The target is beta-L-arabinobiosidase (HypBA2) from Bifidobacterium longum subsp. longum, possibly a single domain of it: TNVDSASKSTTNVAKDADVTGTTYAEKDTNYPAKNAVDGKTVMESFWGTKGSENKTDTLNIKFKDGKQKIDDIRLYFYQSSSSQTISGYAEPANYKLEYQKDDGTWAPIADQVRTPNYAGANYNRIQFTPVETTTIRVTFTPQAGMAVGVKEIEAYNT

The starting antibody Fv has heavy (H:) and light (L:) chains, each numbered sequentially: VH: QVQLVQSGAEVKKPGASVKVSCKAFGYTFTGHALHWVRQAPGQGLEWVGWINPNSGNTNYAQKFQGRVTMTRDTSISTAYMELSRLRSDDTAVYYCARVWNAYDAFDIWGQGTMVTVSS VL: DIQMTQSPSSVSASVGDRVTIACRASESISSYLNWYQQRPGKAPQLLIYAASRLQSGVPSRFSGSGSGTDFTLTINSLQPEDFATYYCQQSWTYPYTFGGGTKLEIK

Modelled complex:
């Protein structure tokens, strides 16, 4: 029997989440949305929005084990460099976090403390007032002329 | 104690450029996004764009793309907005404003810089 | 672009009155809606962020509510210093946009 991870846990509850509802992933088969929840932060495993005509794109994360208590989200962005063959990616200009309430409607995650305050080039930690939810989503606005690559999104109860 | 202090009023002819400065006091300049918003006389507020003072990255409203350049000098905690090819409908008070939190609320505004474009 | 529509465009009220200002977005902005007060000749000042969260130092007679597309700012027990123009602003997607403003006049 597992220890009570709902009260304090090092378990990433977003790993292997259902990403159905993600806005662009079906048009870019090289960098599908499932790469953002596969537990890997390596360069070639990311969800990519290159080629999207959308003003913003949304990554949808439905936890595999149903309703979870979370207070800590970590986002890892892919950033293209001159030494790499994958071009056109940079951290987003901004990102917006929401959770799904029991009645199916969406609410913003409250009282966020972000480290760093902007979208950081790789690692971003977002701590917030705990929510209990089955599903989170993140809406990304790309920098002008760039696409967004998400290597991983993680969620914890810390 | 926290404040944004902008450069003085400018009078320009159509076709010229203007560069407005915004100096930050009392907080870590590179820790907060800085936005520019303008207000034509007797009119409402219009967002121009923003700069990340740490990286220098910018995002501009489409209507200003190609005419606006936002920069900063972190050694003196100062942001700049330059608007080129001025026309009479660019006459406005230009504000810099600091983003406070993840909801992009503007908690501190500069005093505004009147830019008048007339023949 | 997300159009923000404020109503009324002006209101005249007495000290002690309750005033409600409406703001409607042309599409959902979740709760990414901020309210500002602007006195004549001055820069705007933040009152409410995230639709309902009161900025530090703002009197508790100010409150905000709403989500999605319909939002309200309420001023309870109006004071003489509340004479100003009020603006809503969406911060959901670029370009950020403002309502047309509501001018509050004290009778």
């Amino acid at each position: 029997t597992n220890v009570d991870s709902a009260s304090k846990s090092t378990t990433n509850v977003a790993k292997d989440a259902d990403v159905t509802g993600t806005t662009y992933a079906e048009k870019d088969t090289n960098y599908p949305a499932k790469n953002a929840v596969d537990g890997k932060t390596v360069m070639e495993s990311f969800w990519g929005t290159k080629g999207s005509e959308n003003k913003t794109d949304t990554l949808n994360i439905k936890f595999k084990d149903g309703k979870q208590k979370i207070d800590d989200i970590r986002l890892y962005f892919y950033q293209s460099s001159s030494s790499q063959t994958i071009s056109g990616y940079a951290e987003p200009a901004n990102y917006k976090l929401e959770y799904q309430k029991d009645d199916g409607t969406w609410a913003p995650i409250a009282d966020q403390v972000r480290t760093p305050n902007y979208a950081g080039a790789n690692y971003n930690r977002i701590q917030f007032t705990p929510v209990e939810t089955t599903t989170i989503r993140v809406t990304f606005t790309p920098q002008a002329g760039m696409a967004v690559g998400v290597k991983e999104i993680e969620a914890y109860n810390t | 104690q926290v404040q944004l202090v902008q450069s003085g009023a400018e009078v320009k002819k159509p076709g010229a450029s203007v560069k407005v400065s915004c100096k930050a006091f009392g907080y870590t300049f590179t820790g907060h996004a800085l936005h520019w918003v303008r207000q034509a006389p007797g009119q409402g507020l219009e967002w121009v764009g923003w700069i990340n003072p740490n990286s220098g990255n910018t995002n501009y409203a489409q209507k200003f793309q190609g005419r606006v350049t936002m920069t900063r000098d972190t050694s003196i905690s100062t942001a700049y907005m330059e608007l080129s090819r001025l026309r009479s409908d660019d006459t406005a008070v230009y504000y810099c404003a600091r983003v406070w939190n993840a909801y992009d609320a503007f908690d501190i505004w500069g005093q505004g810089t009147m830019v008048t474009v007339s023949s | 672009d997300i159009q923000m529509t404020q109503s009324p465009s002006s209101v005249s009220a007495s000290v002690g009155d309750r005033v409600t200002i409406a703001c409607r977005a042309s599409e959902s902005i979740s709760s990414y809606l901020n309210w500002y007060q602007q006195r004549p000749g001055k820069a705007p000042q933040l009152l409410i962020y995230a639709a309902s969260r009161l900025q530090s130092g703002v009197p508790s007679r100010f409150s905000g509510s709403g989500s999605g597309t319909d939002f309200t700012l309420t001023i309870n027990s109006l004071q003489p210093e509340d004479f100003a123009t009020y603006y809503c602003q969406q911060s959901w997607t670029y370009p950020y946009t403002f309502g047309g403003g509501t001018k509050l006049e004290i009778k």

Every structure and outcome described here is a computed prediction, not a measurement.

Q: What does L:S31R do in CDR-L1?

A: Predicted binding is much weaker. L:Ser31 rests against target Pro108, whereas the arginine candidate yields no reliable model of the complex. A long, charged side chain may not fit there.

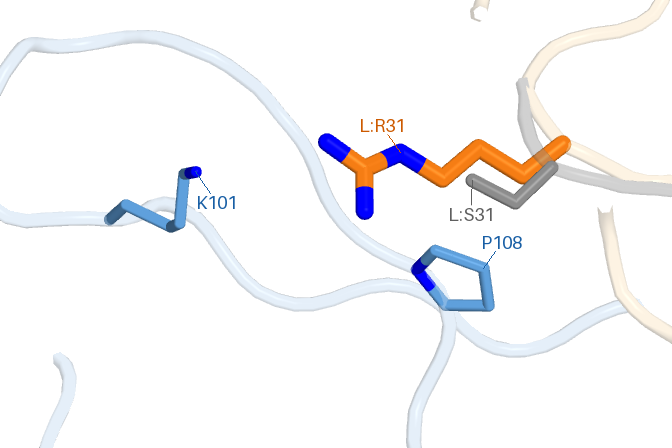
L:S31R near target Lys101 and Pro108, with the old side chain gray, the new one orange and the target residues blue. In every panel, a dashed line is a polar contact in that particular model; the text goes by what most predictions agree on, which may be fewer bonds.

Q: How does H:F29Y in CDR-H1 fare?

A: It is predicted to be harmless but no help, so the starting design remains the running best. Neither ring makes lasting contact with the target.

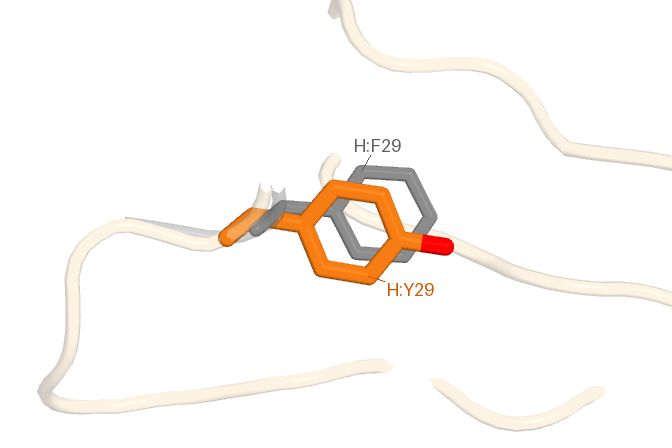
H:F29Y, with no target residue near enough to draw.

Q: What comes of H:N101Q in CDR-H3?

A: A large predicted gain makes this the running best. The asparagine has no stable partner, while glutamine lies against target Asn117 and Tyr118, probably because its extra methylene supplies the reach. The gain comes despite a lost salt bridge between L:Asp1 and target Lys55.

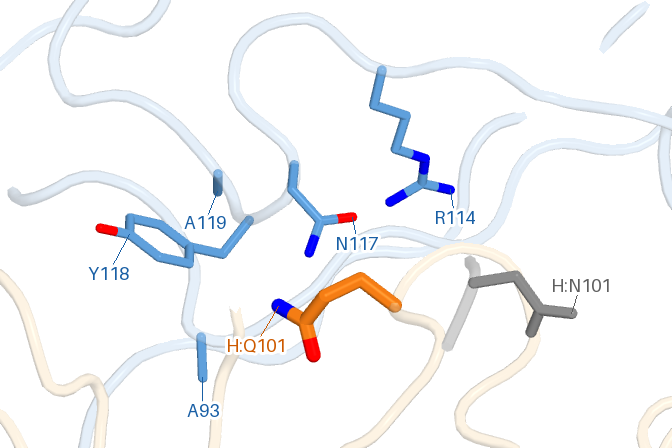
H:N101Q, with the old binder overlaid on the new pose, beside target Ala93, Arg114, Asn117, Tyr118 and Ala119.

Q: What about H:A33W in CDR-H1?

A: Predicted binding is about the same, and the swap is dropped. Alanine only grazes target Tyr118, while tryptophan covers both it and target Ala93. However, H:Trp50 loses Ala93, and H:Asn52 and H:Asn54 stop resting on Tyr118, so the large ring seems merely to take over existing contacts.

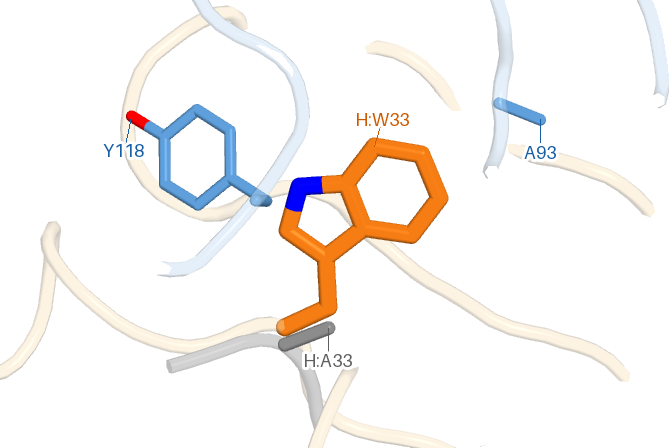
H:A33W beside target Ala93 and Tyr118.

Q: How does H:W50M in CDR-H2 compare?

A: It is predicted to be neutral and is not kept. Methionine gives up tryptophan's contact with target Ala93. Changes elsewhere may balance out: H:Asp104 gains a hydrogen bond to target Asn94 and the L:Asp1 salt bridge returns, while H:Asn52 leaves target Tyr118.

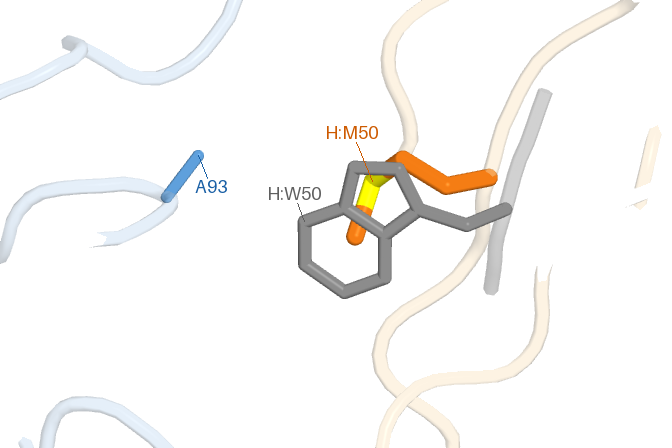
H:W50M near target Ala93.

Q: What happens with H:H32Y + H:A33F in CDR-H1?

A: The pair is predicted to improve binding slightly and joins the running best. H:Tyr32 stays against target Asn117 but lacks histidine's hydrogen bond. H:Phe33 settles onto target Tyr118 as H:Asn52 loses that contact. Bringing two aromatic rings together plausibly helps, though neither swap is tested alone.

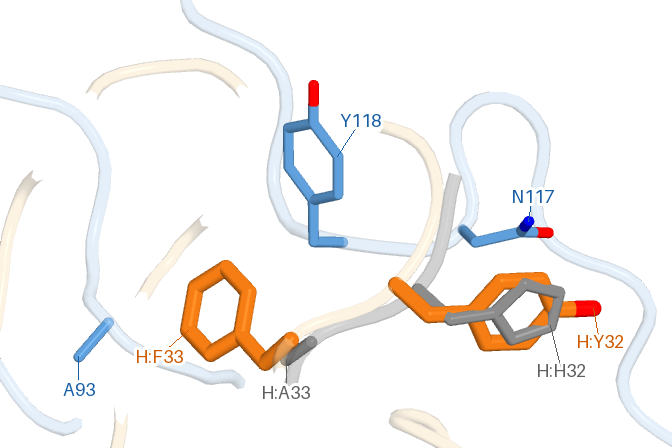
H:H32Y + H:A33F with target Ala93, Asn117 and Tyr118.

Q: What follows from H:W50D + L:S91W + L:T93D + L:Y94Q, in CDR-H2 and CDR-L3?

A: This candidate is a far poorer predicted binder and is set aside. L:Asp93 adds a salt bridge to target Lys55, and L:Trp91 leans on target Lys96, keeping the backbone hydrogen bond there. But H:Asp50 loses target Ala93, and L:Gln94 loses tyrosine's hydrogen bond to target Asn94 and its contact with Thr141. The salt bridge from H:Asp104 to target Lys96 also breaks. Removing two aromatic side chains may cost more than the additions repay, but no single swap can be blamed.

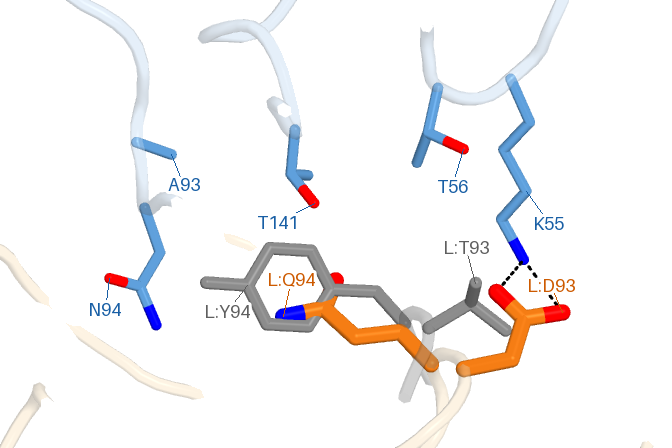
L:Y94Q + L:T93D among target Lys55, Thr56, Ala93, Asn94 and Thr141.

Q: And H:Y32H + H:N52M + H:N54V + L:Y94N, across CDR-H1, CDR-H2 and CDR-L3?

A: Together they are predicted to impair binding, so the running best stands. H:His32 regains its hydrogen bond to target Asn117, and H:Met52, like the asparagine before it, only skims the target. H:Val54 still touches target Tyr118 but has no polar group to keep the hydrogen bond. The shorter L:Asn94 misses target Asn94 and Thr141. Both candidates lacking L:Tyr94 lose ground, which suggests, without proving, that its ring and hydroxyl matter.

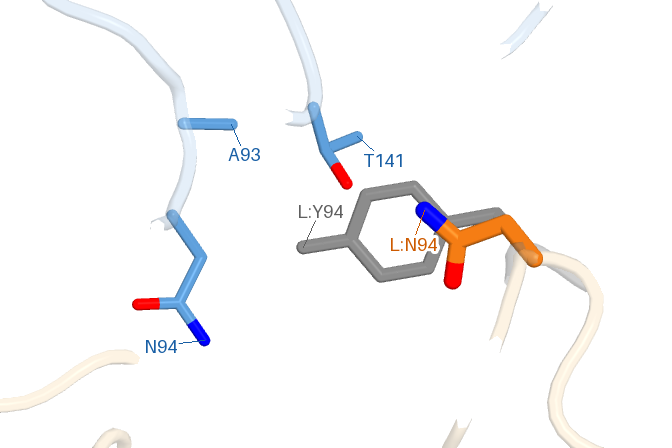
L:Y94N near target Ala93, Asn94 and Thr141.

Q: What is the effect of H:F33W + H:V99I + H:Q101H, in CDR-H1 and CDR-H3?

A: Predicted binding hardly moves, and the candidate is not adopted. H:His101 meets target Asn117 and Tyr118 as glutamine does, and H:Ile99, like valine, has no firm target contact. H:Trp33 adds target Ala93, but again H:Trp50 and H:Asn54 lose their contacts.

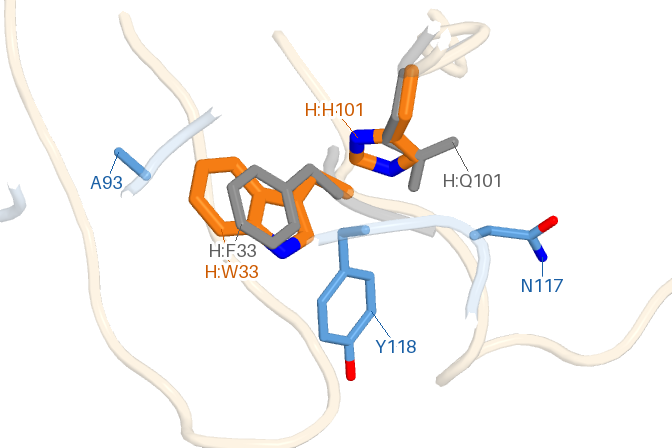
H:Q101H + H:F33W beside target Ala93, Asn117 and Tyr118.

Q: How does H:G31S + H:S55R + H:V99I + H:Q101H, spanning the heavy-chain CDRs, turn out?

A: Predicted binding is slightly stronger, and all four swaps enter the running best. H:Arg55 forms a salt bridge with target Glu91, where serine has no partner. H:His101 keeps target Asn117 and Tyr118 and adds a backbone hydrogen bond to Arg114. H:Ser31 loses glycine's backbone hydrogen bond to target Asn117, and H:Ile99 stays unengaged. The new polar contacts may explain the gain, though their shares cannot be separated.

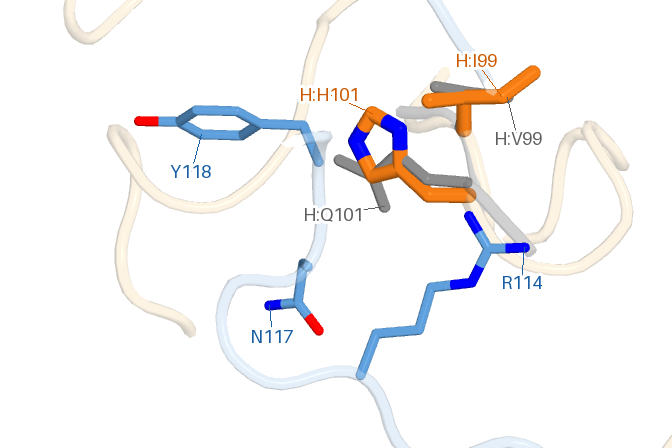
H:Q101H + H:V99I with target Arg114, Asn117 and Tyr118.

Q: What does H:R55S + H:I99M do, in CDR-H2 and CDR-H3?

A: It brings a predicted loss and is discarded. Serine gives up the salt bridge to target Glu91, while methionine only brushes target Asn117. Backbone hydrogen bonds from H:Thr30 and H:Ser31 appear, but H:Asn54 loses its bond to target Tyr118. Either swap could be responsible.

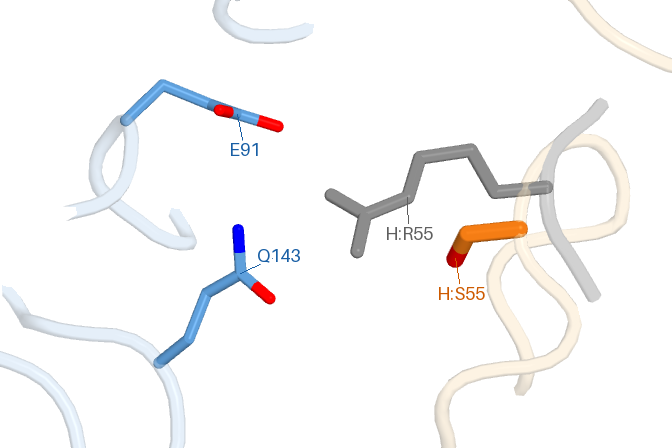
H:R55S near target Glu91 and Gln143.

Q: What about H:R55S + L:T93Y, in CDR-H2 and CDR-L3?

A: The pair is predicted to be harmless, leaving the running best unchanged. The bridge to target Glu91 goes again, as does that from H:Asp104 to target Lys96. L:Tyr93, however, spreads over target Lys55, Thr56 and Thr141, a patch threonine scarcely reaches. That broader contact may compensate, or the bridges may be worth little.

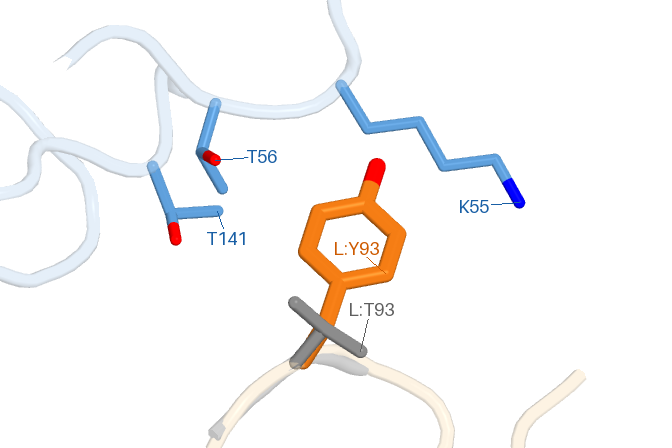
L:T93Y beside target Lys55, Thr56 and Thr141.

Q: How does L:Y32E + L:W92L, in CDR-L1 and CDR-L3, fare?

A: It is predicted to be harmful and is not carried forward. L:Tyr32 lies across target Lys96, Glu98 and Pro108 and hydrogen-bonds to the Leu97 backbone, whereas glutamate keeps only Lys96, forming a salt bridge. L:Leu92 loses tryptophan's hold on target Lys96 and Thr139. A charge pair apparently cannot replace these broad aromatic surfaces.

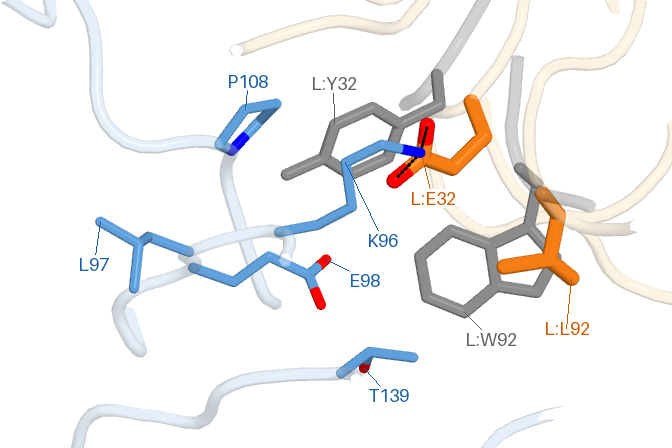
L:Y32E + L:W92L among target Lys96, Leu97, Glu98, Pro108 and Thr139.

Q: What comes of H:R55Y in CDR-H2?

A: Predicted binding stays about level, so arginine remains. Tyrosine trades the salt bridge with target Glu91 for contact with target Tyr118, suggesting that a positive charge is not essential here.

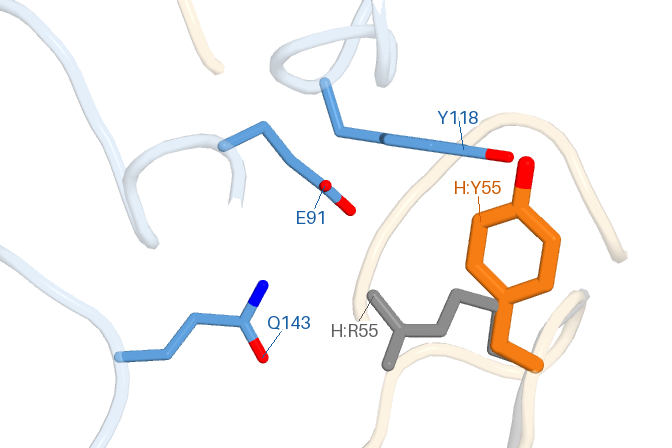
H:R55Y with target Glu91, Tyr118 and Gln143.

The overall best, a far better predicted binder than the start, carries H:G31S + H:H32Y + H:A33F + H:S55R + H:V99I + H:N101H: VH: QVQLVQSGAEVKKPGASVKVSCKAFGYTFTSYFLHWVRQAPGQGLEWVGWINPNRGNTNYAQKFQGRVTMTRDTSISTAYMELSRLRSDDTAVYYCARIWHAYDAFDIWGQGTMVTVSS VL: DIQMTQSPSSVSASVGDRVTIACRASESISSYLNWYQQRPGKAPQLLIYAASRLQSGVPSRFSGSGSGTDFTLTINSLQPEDFATYYCQQSWTYPYTFGGGTKLEIK

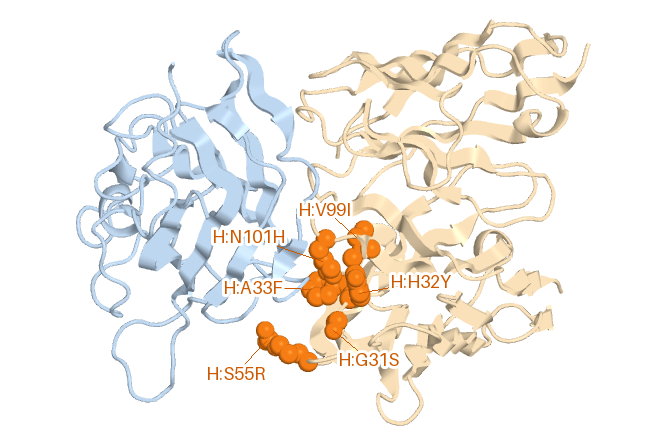
The whole final complex, with the target pale blue, the binder pale orange and side chains that differ from the start as orange spheres.

Q: What does this target want from a binder?

A: Most clearly, the predictions favor a side chain at H:101 that reaches target Asn117 and Tyr118, as glutamine and histidine do. With less certainty, they favor H:Tyr32 and H:Phe33 against the same loop and a hydrogen-bonding H:Asn54. Arginine and tyrosine serve about equally at H:55.

On the target's strands, they favor keeping aromatic rings: L:Tyr32 and L:Trp92 around Lys96, and L:Tyr94 by Asn94 and Thr141. H:Tyr103 on target Pro108 and L:Arg53 paired with target Asp111 also support the modelled interface, though neither is varied. Extra bulk at H:33 brings no predicted benefit beyond phenylalanine. The predictions argue against arginine in place of the small L:Ser31, and against combinations that strip away the light-chain rings, even when a new salt bridge forms.